# Nanobody versus an iron oxygenase ferredoxin subunit: reading the interface one mutation at a time

The target is the non-heme iron oxygenase ferredoxin subunit from Candidatus Aenigmatarchaeota archaeon, possibly a single domain of it.

Target sequence: MEVKIGKLSDFTEGKMQKVIVNGKDLLVVNIGGTIYSIDDLCTHEECSLADGFIRGEVVTCPCHLAQFNVKTGKKVANPATGVNIADESSFKVKVENNEVFVEV

Starting nanobody sequence: QVQLVESGGGSVQAGGSLRLSCAASGNIVRPITMGWFRQGPGKEREGVASIRSSSGSTYYTDSVKGRFTISQDNAKNTIYLQMNSLKPEDTAMYFCAGLFTIRTSSGSLERALYWGRGTQVTVSS

In silico complex, binder last:
Amino acid sequence: MEVKIGKLSDFTEGKMQKVIVNGKDLLVVNIGGTIYSIDDLCTHEECSLADGFIRGEVVTCPCHLAQFNVKTGKKVANPATGVNIADESSFKVKVENNEVFVEV
Amino acid sequence: QVQLVESGGGSVQAGGSLRLSCAASGNIVRPITMGWFRQGPGKEREGVASIRSSSGSTYYTDSVKGRFTISQDNAKNTIYLQMNSLKPEDTAMYFCAGLFTIRTSSGSLERALYWGRGTQVTVSS
């Protein structure tokens, strides 16, 4: 199901945003003009990744410093607790006529 | 800009103790989460312990529970790792990492992640 989440201009390059779509929290980020989205809830203890830090394509969870690639959802680093965690789900993003849609 | 400096590493015999410190300095408004990671010879870096700065809540990897204690002194932006009953498998480079709210030169608040350069811990049998 495709859901409009905003205009392309709403998503500033290098900035993370949390967007709620049908009750699902999504992390949305603009990298180099391309919009990516993964689940916003850290797979460790469901902290919001949007409250963390992003550098390049890697987001760091604020709670225990787990890291994920925002393009793919793949885990980059387990949290500081040493717990082995799962990848995040990633979602397809489409931009049409300067409007941004996510497929959930 | 924030700098994290680890200290307290060294060599010790199995069963001994060491205390690591990590002092953060720079344009810090407040720490959010700080923690210790380690990387042993030929191994991937792994989490050891973390502390949520506001609540003081602590978390440990299973292999160090009951032996290691993380603590904080928020007035000094410093965390510690007390390592007791050390084992040869604890031998590693220990890194401090922290996520901070910082004040930029424009006066804005931002979050940023910083890493220390590490301190070596060597435990001989």

All structures here are computed, and the binding changes reflect how favorably a structure prediction model rated each variant's interface; nothing was measured. Numbering is sequential along each chain.

## CDR2 near H64, CDR3 near F53

Trial 1 combined two CDR2 mutations, R52N and Y59T. The starting model had no settled pose, so what R52 and Y59 touched can't be said. The R52N/Y59T form of the binder was predicted to grip the target more tightly, and became the best design so far. T59 now sat against target residues H64 and T81, while N52 had no lasting contact. A smaller side chain at 59 may fit better there, but the two changes weren't separated.

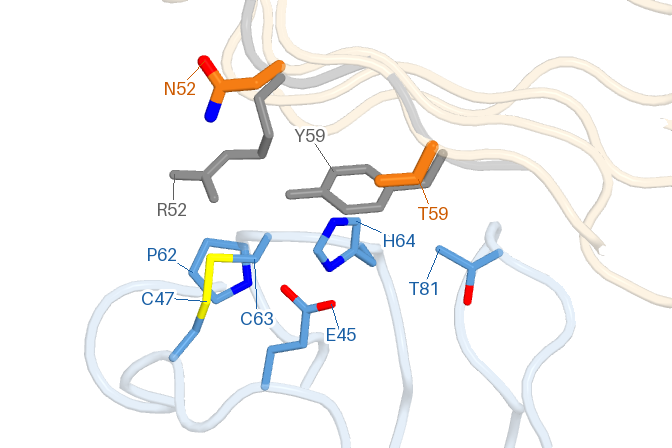
R52N and Y59T in CDR2, with the old side chains in gray, the new ones in orange and target residues including H64 and T81 in blue. Throughout, dashed lines are the polar contacts of just the one model drawn; the discussion ignores those that don't recur across predictions.

Trial 2 paired S50N in CDR2 with L113I in CDR3. S50 had only light contact with the target's H64, A80 and T81, whereas L113 was packed against F53 and T60. The pair was expected to weaken binding severely, so the best design so far stood. The model no longer placed the binder reliably, leaving no new contacts to interpret. Isoleucine is as greasy as leucine but branched differently, so shape may matter at 113, though S50N could share the blame.

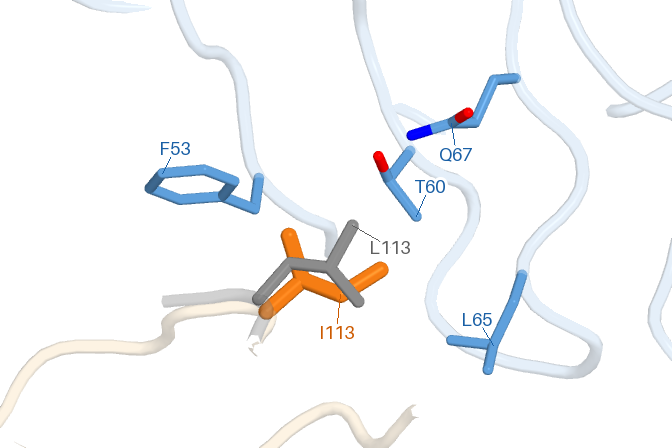
L113I in CDR3, shown with target residues F53, T60, L65 and Q67.

## CDR3 from L65 across to F53

Trial 3 was a single CDR3 mutation, A97P. A97 lightly touched the target's L65. Engineered into the best design so far, A97P tightened predicted binding, and it was carried forward. P97 made fuller contact with L65, and the binder's R111 gained a side-chain hydrogen bond to the backbone of target A50. One backbone hydrogen bond, between binder T61 and target T81, disappeared. The likely gain is more nonpolar surface against a leucine.

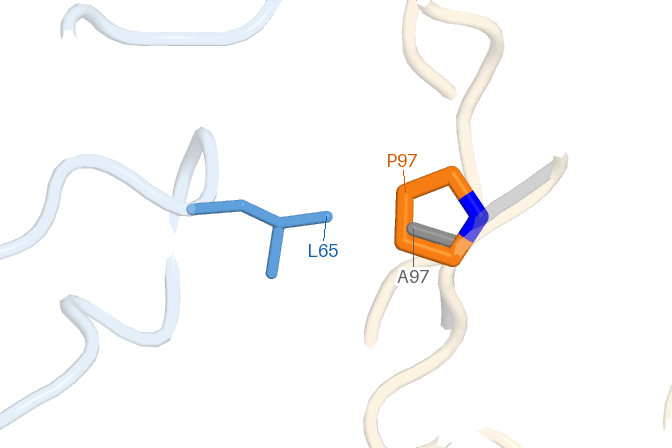
A97P in CDR3, shown with target residue L65.

Trial 4 changed two neighbors in CDR3, A112G and L113P. A112 grazed the target's F53; L113 packed on F53 and T60, and its backbone hydrogen-bonded to R55. In the double variant, the predicted interaction with the target was greatly weakened, and the mutations were dropped. No dependable pose remained. Proline lacks the backbone N–H that other residues have and is rigid, which may have disturbed this stretch, but A112G was changed too.

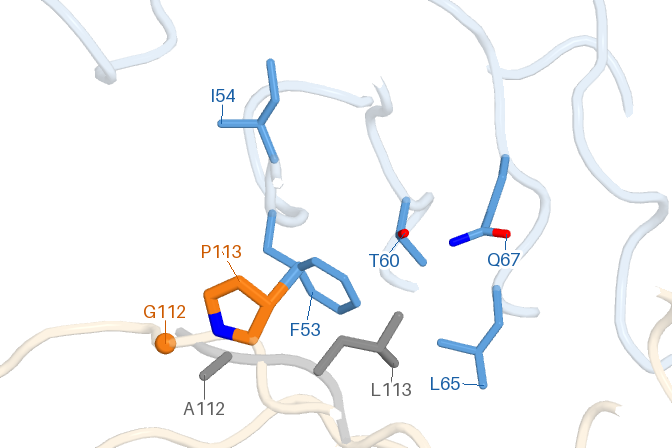
A112G and L113P in CDR3, shown with target residues including F53, T60 and L65.

## CDR1 at P62, CDR3 at F53 and D51

Trial 5 put I32V and T33M into CDR1 and L113S into CDR3. I32 lightly touched target P62. T33 packed on L65 and used its side chain to hydrogen-bond to P62's backbone. L113 still covered F53 and T60, with its backbone bonded to R55. The triple mutant was predicted to grip the target far less tightly, so it was not kept. Its placement was too uncertain to show replacement contacts. Serine offers much less nonpolar surface than leucine, a plausible part of the loss, but three changes are entangled here.

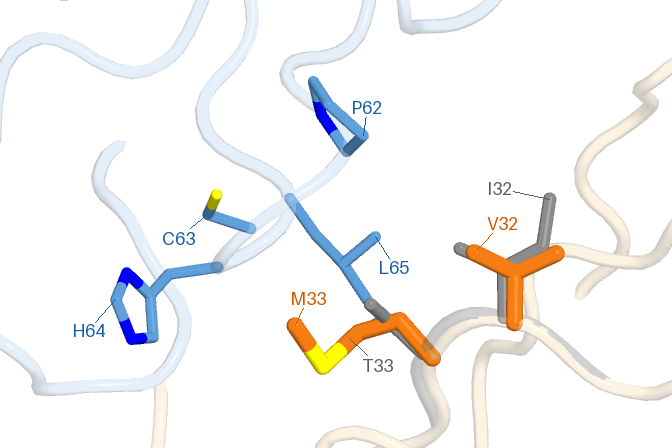
I32V and T33M in CDR1, laid onto the earlier design's pose, with target residues P62, C63, H64 and L65.

Trial 6 tested R111F alone, in CDR3. R111's side chain hydrogen-bonded to the backbone of target residues A50, D51 and G52, and also lay against D51. R111F was expected to weaken binding drastically, and R111 stayed. F111 still packed on D51 and G52, and the T61–T81 backbone hydrogen bond returned, but the arginine's hydrogen bonds were gone. Phenylalanine has neither their polar groups nor a positive charge to set beside acidic D51, which probably explains the drop.

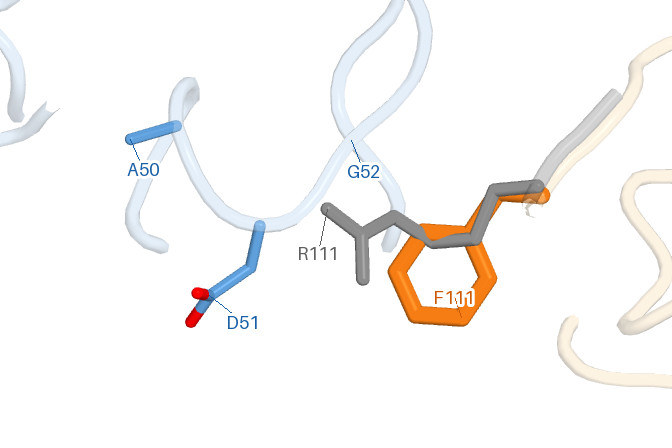
R111F in CDR3, shown with target residues A50, D51 and G52.

Trial 7 made two CDR3 mutations, P97S and L113R. P97 rested on the target's L65, and L113 on F53 and T60 with its backbone bond to R55. Engineered into the best design so far, the pair loosened predicted binding by a wide margin and went no further. The model lost any clear placement. An arginine at 113 would bring positive charge toward the target's own R55, a likely clash of like charges, though P97S also cost nonpolar surface.

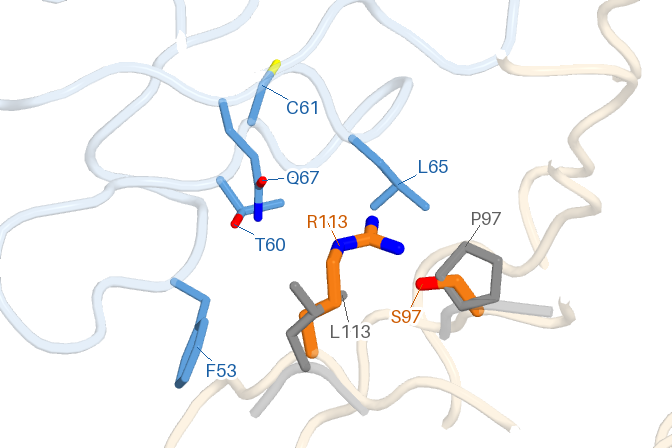
P97S and L113R in CDR3, laid onto the earlier design's pose, with target residues including F53, T60 and L65.

Trial 8 introduced two aromatics in CDR3, L99Y and L113F. L99 packed on the target's F53 and P62; L113 held the F53, T60 and R55 contacts already described. In this variant, the predicted interaction with the target was severely weakened, so both leucines stayed. No trustworthy pose came out. Two bulkier rings may simply not fit where two leucines did, but this trial can't say which one mattered.

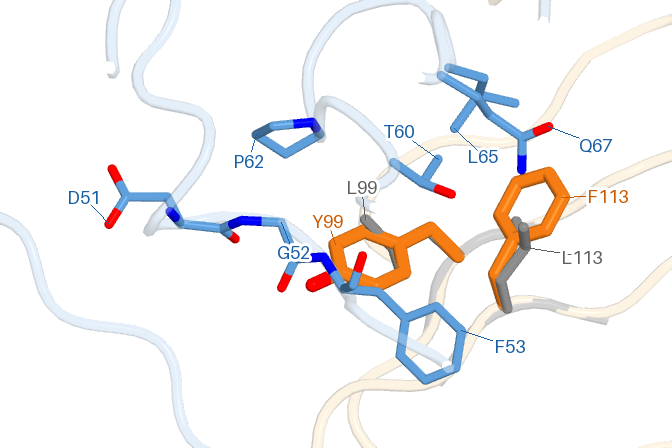
L99Y and L113F in CDR3, laid onto the earlier design's pose, with target residues including F53, T60 and P62.

## CDR2 at H64, and L99 in CDR3

Trial 9 joined T59N in CDR2 to L99I in CDR3. T59 packed on target H64 and T81, and L99 on F53 and P62. The T59N/L99I form was predicted to grip the target less tightly, and was set aside. N59 kept both contacts and added a hydrogen bond to H64, and the T61–T81 backbone bond came back. I99, however, had moved to T60 and L65. Losing the F53 and P62 contacts may outweigh the gains, though the mutations weren't tested apart.

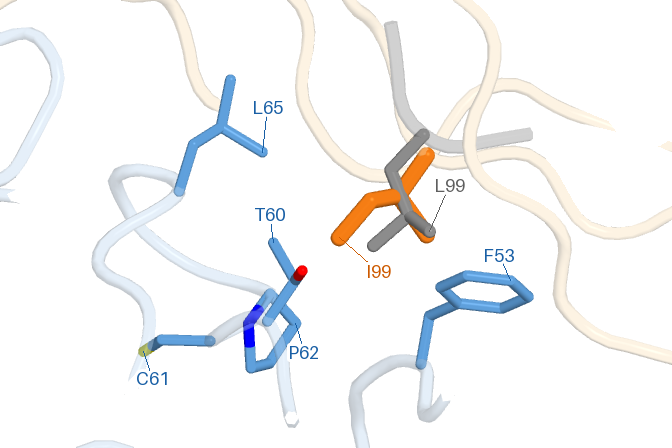
L99I in CDR3, shown with target residues F53, T60, C61, P62 and L65.

Trial 10 was S50A alone, in CDR2. S50 made only light contact with the target's C63, H64 and A80. S50A was expected to leave binding about as it was, so serine was retained. A50 still brushed H64 and A80 but not C63. Swapping one small side chain for another changed little in this pose.

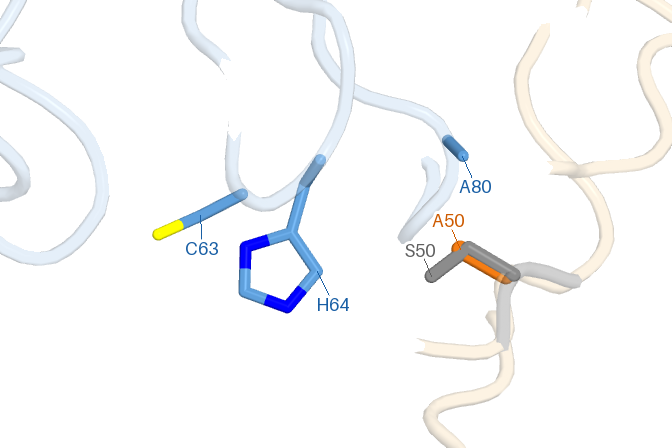
S50A in CDR2, shown with target residues C63, H64 and A80.

## CDR1 at P62 and L65, and the end of CDR3 at R55

Trial 11 combined T33V in CDR1 with L113G and Y114D in CDR3. T33 hydrogen-bonded to P62's backbone and packed on L65; L113 had its F53, T60 and R55 contacts; Y114 had no steady partner. Engineered into the best design so far, the trio tightened predicted binding by a large margin and was carried forward.

The whole pose shifted. V33 packed on P62 and L65, G113 only grazed F53, and D114 formed a salt bridge with R55. Binder R45 hydrogen-bonded to Q67, L99 reached G52, and W115 packed on F53. In exchange, F37 left P79, and the backbone bonds from V48 and A49 to A80 were lost. Opposite charges at D114 and R55 are an obvious attraction, but the trial doesn't isolate any one mutation.

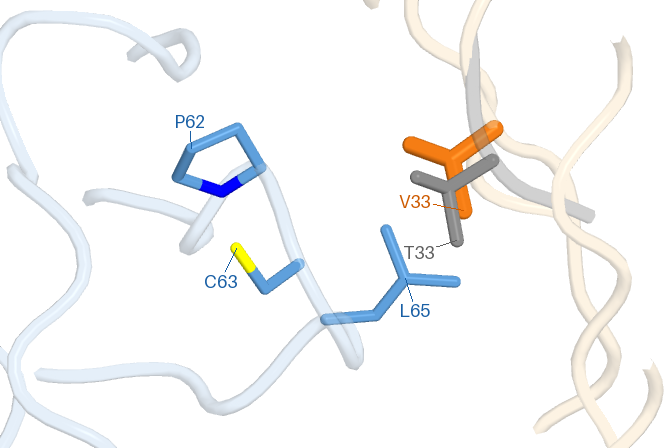
T33V in CDR1, shown with target residues P62, C63 and L65.

Trial 12 tried S50Y in CDR2. In the shifted pose, S50 lightly touched the target's H64, L65 and A80. In the S50Y variant, the predicted interaction with the target was weakened, and S50 remained. Y50 packed on H64 and A80 and hydrogen-bonded to H64, yet no longer touched L65. More contact did not mean a better prediction; the large ring may be too bulky here.

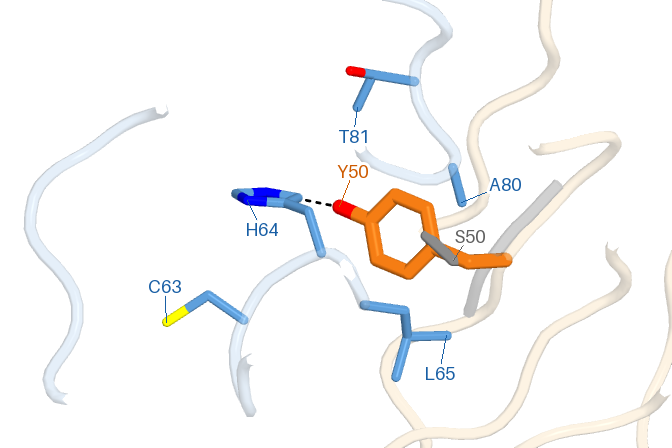
S50Y in CDR2, shown with target residues including H64, L65 and A80.

Trial 13 brought together S50R in CDR2 and L99W and D114P in CDR3. S50 had the same light contacts, L99 packed on target G52, F53 and P62, and D114 was paired with R55. The triple mutant was predicted to hold the target far less tightly, and was rejected. The pose was no longer reliable. D114P removes the negative charge facing R55, a likely contributor, but not a proven sole cause.

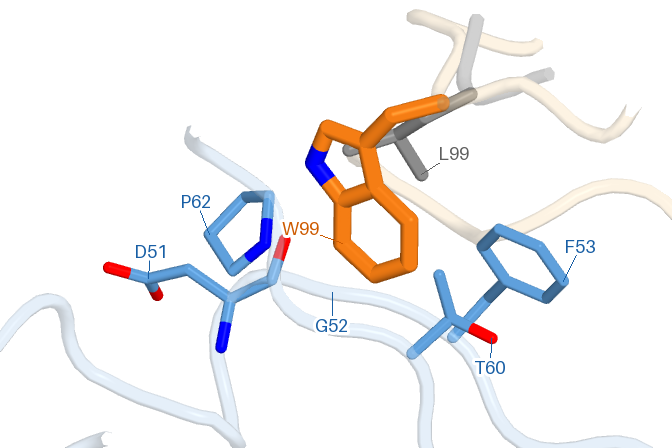
L99W in CDR3, laid onto the earlier design's pose, with target residues D51, G52, F53, T60 and P62.

Trial 14 tested L99Y by itself. L99 was packed on the target's G52, F53 and P62. L99Y was expected to weaken binding heavily, so leucine stayed. Y99 kept all three contacts and its side chain even hydrogen-bonded to D51's backbone, but R111 lost its own bond there. That exchange doesn't obviously account for so large a drop.

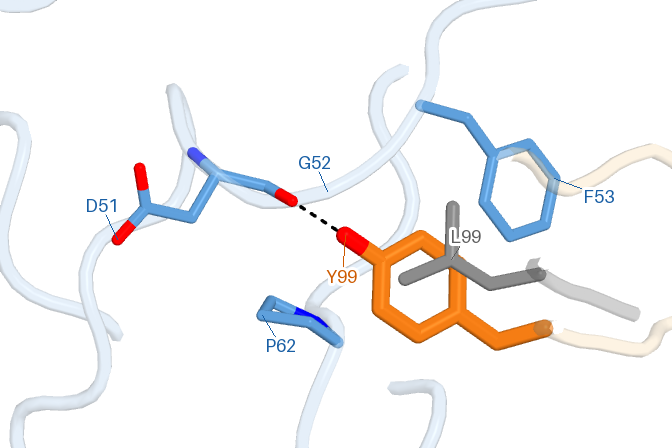
L99Y in CDR3, shown with target residues D51, G52, F53 and P62.

## CDR1, CDR2 and CDR3 together

Trial 15 combined V33T in CDR1, T59Y in CDR2 and G113L in CDR3. V33 packed on target P62 and L65, T59 on T81, and G113 barely met F53. Engineered into the best design so far, the three loosened predicted binding greatly and were discarded.

The pose shifted again. T33 hydrogen-bonded to the backbone of P62 and C63 and packed on L65, Y59 covered H64 and T81, and L113 regained F53, T60 and its backbone bond to R55. F37 returned to P79, and V48 and A49 to A80. But R45 lost Q67, L99 lost G52, and D114 lost its salt bridge with R55. That last loss is a reasonable suspect, though the effects can't be divided among the mutations.

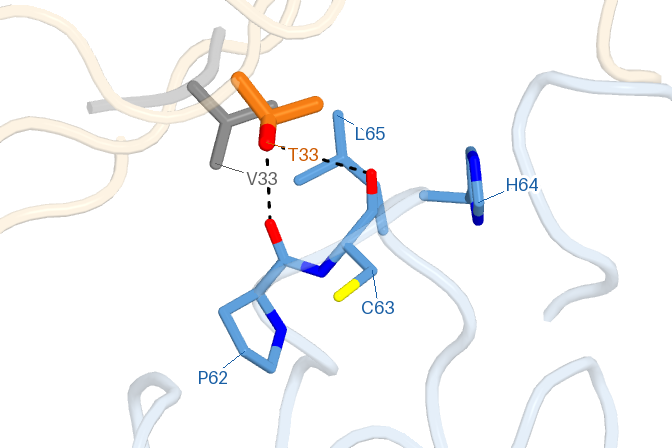
V33T in CDR1, shown with target residues P62, C63, H64 and L65.

## CDR3 at F53

Trial 16 was G98R. G98 lightly touched the target's F53. In the G98R variant, the predicted interaction with the target was profoundly weakened, and glycine was kept. No firm pose survived. A long, charged side chain probably has no room where glycine sat close to an aromatic ring.

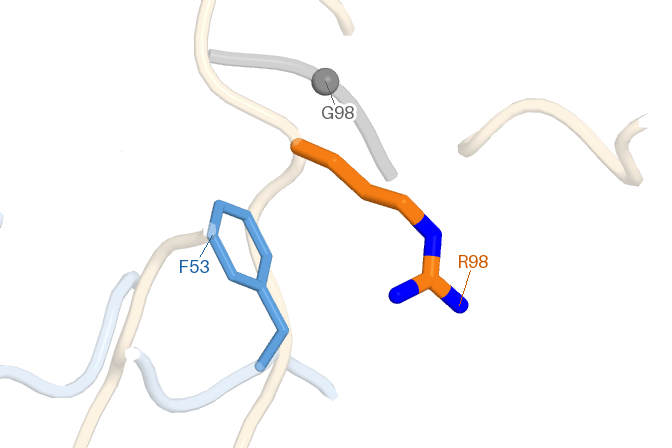
G98R in CDR3, laid onto the earlier design's pose, with target residue F53.

Trial 17 returned to position 99 with L99T; the leucine still covered G52, F53 and P62. The L99T form was predicted to grip the target much less tightly and was dropped. T99 touched only F53, and R111 lost its bond to D51's backbone. Threonine is smaller and more polar, so lost nonpolar contact is the likely reason.

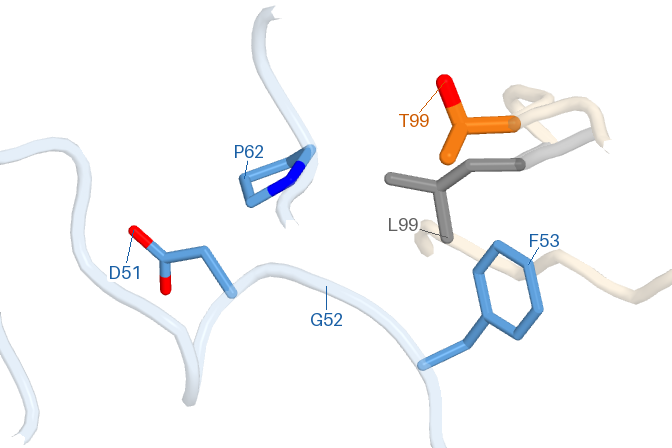
L99T in CDR3, shown with target residues D51, G52, F53 and P62.

Trial 18 replaced the same leucine, and its same three contacts, with phenylalanine: L99F. This was expected to weaken binding markedly, so L99 held its place. F99 packed on the same three residues; the only listed loss was W115's contact with Q67. The contacts don't explain the size of the effect.

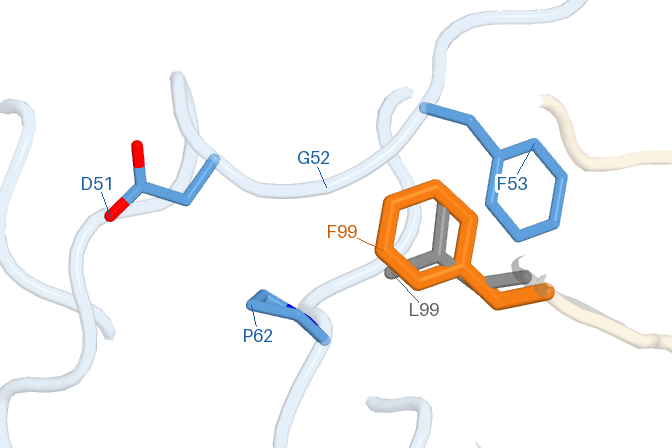
L99F in CDR3, shown with target residues D51, G52, F53 and P62.

## CDR2 at L65 and A80

Trial 19 tested S50A again, now in the shifted pose, where S50 lightly touched the target's H64, L65 and A80. Engineered into the best design so far, S50A tightened predicted binding and was kept. A50 packed on L65. Nearby, T59's side chain hydrogen-bonded to A80's backbone, and backbone bonds linked Y60 to A80 and G47 to N78. A small nonpolar side chain plausibly suits L65 better than serine.

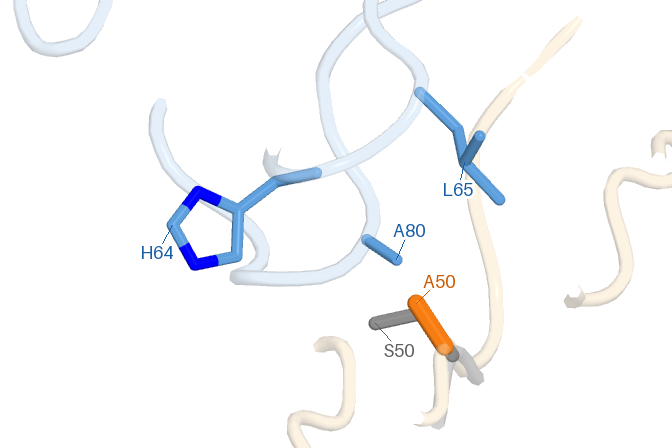
S50A in CDR2, shown with target residues H64, L65 and A80.

The overall best is therefore the trial 19 design, predicted to bind far better than the starting one.

Final nanobody sequence: QVQLVESGGGSVQAGGSLRLSCAASGNIVRPIVMGWFRQGPGKEREGVAAINSSSGSTTYTDSVKGRFTISQDNAKNTIYLQMNSLKPEDTAMYFCPGLFTIRTSSGSLERAGDWGRGTQVTVSS

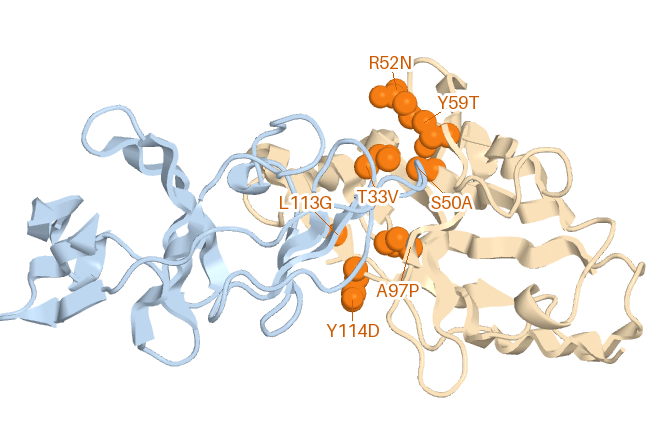
The whole final complex, with the target in pale blue, the binder in pale orange and the side chains that differ from the start as orange spheres.

## What this target wants from a binder

The predictions favor a nonpolar center with charged and polar contacts around it. L99 is the clearest anchor, against G52, F53 and P62: tyrosine, threonine and phenylalanine each did much worse alone, so keep leucine even when a substitute seems to preserve its contacts. Keep glycine at 98. Proline at 97 was favored over alanine.

Keep R111 for its hydrogen bonding at D51. An acid at 114 facing R55 looks valuable, but it arrived alongside V33 and G113, so treat those three as a set. Position 113 depends on context: leucine served the earlier pose, glycine the later one, and no trial isolated it.

In CDR2, position 50 wants something small. Alanine was neutral in the earlier pose and helpful in the later one, while tyrosine hurt. Threonine at 59 is supported only by combined trials. In the final model, E110 also pairs with K15, R45 bonds to Q67, and W115 packs around F53, but none of these was mutated, so their importance is untested.

Above all, avoid judging a mutation by its contact list alone: S50Y and L99Y both gained a hydrogen bond and were still predicted to bind less well.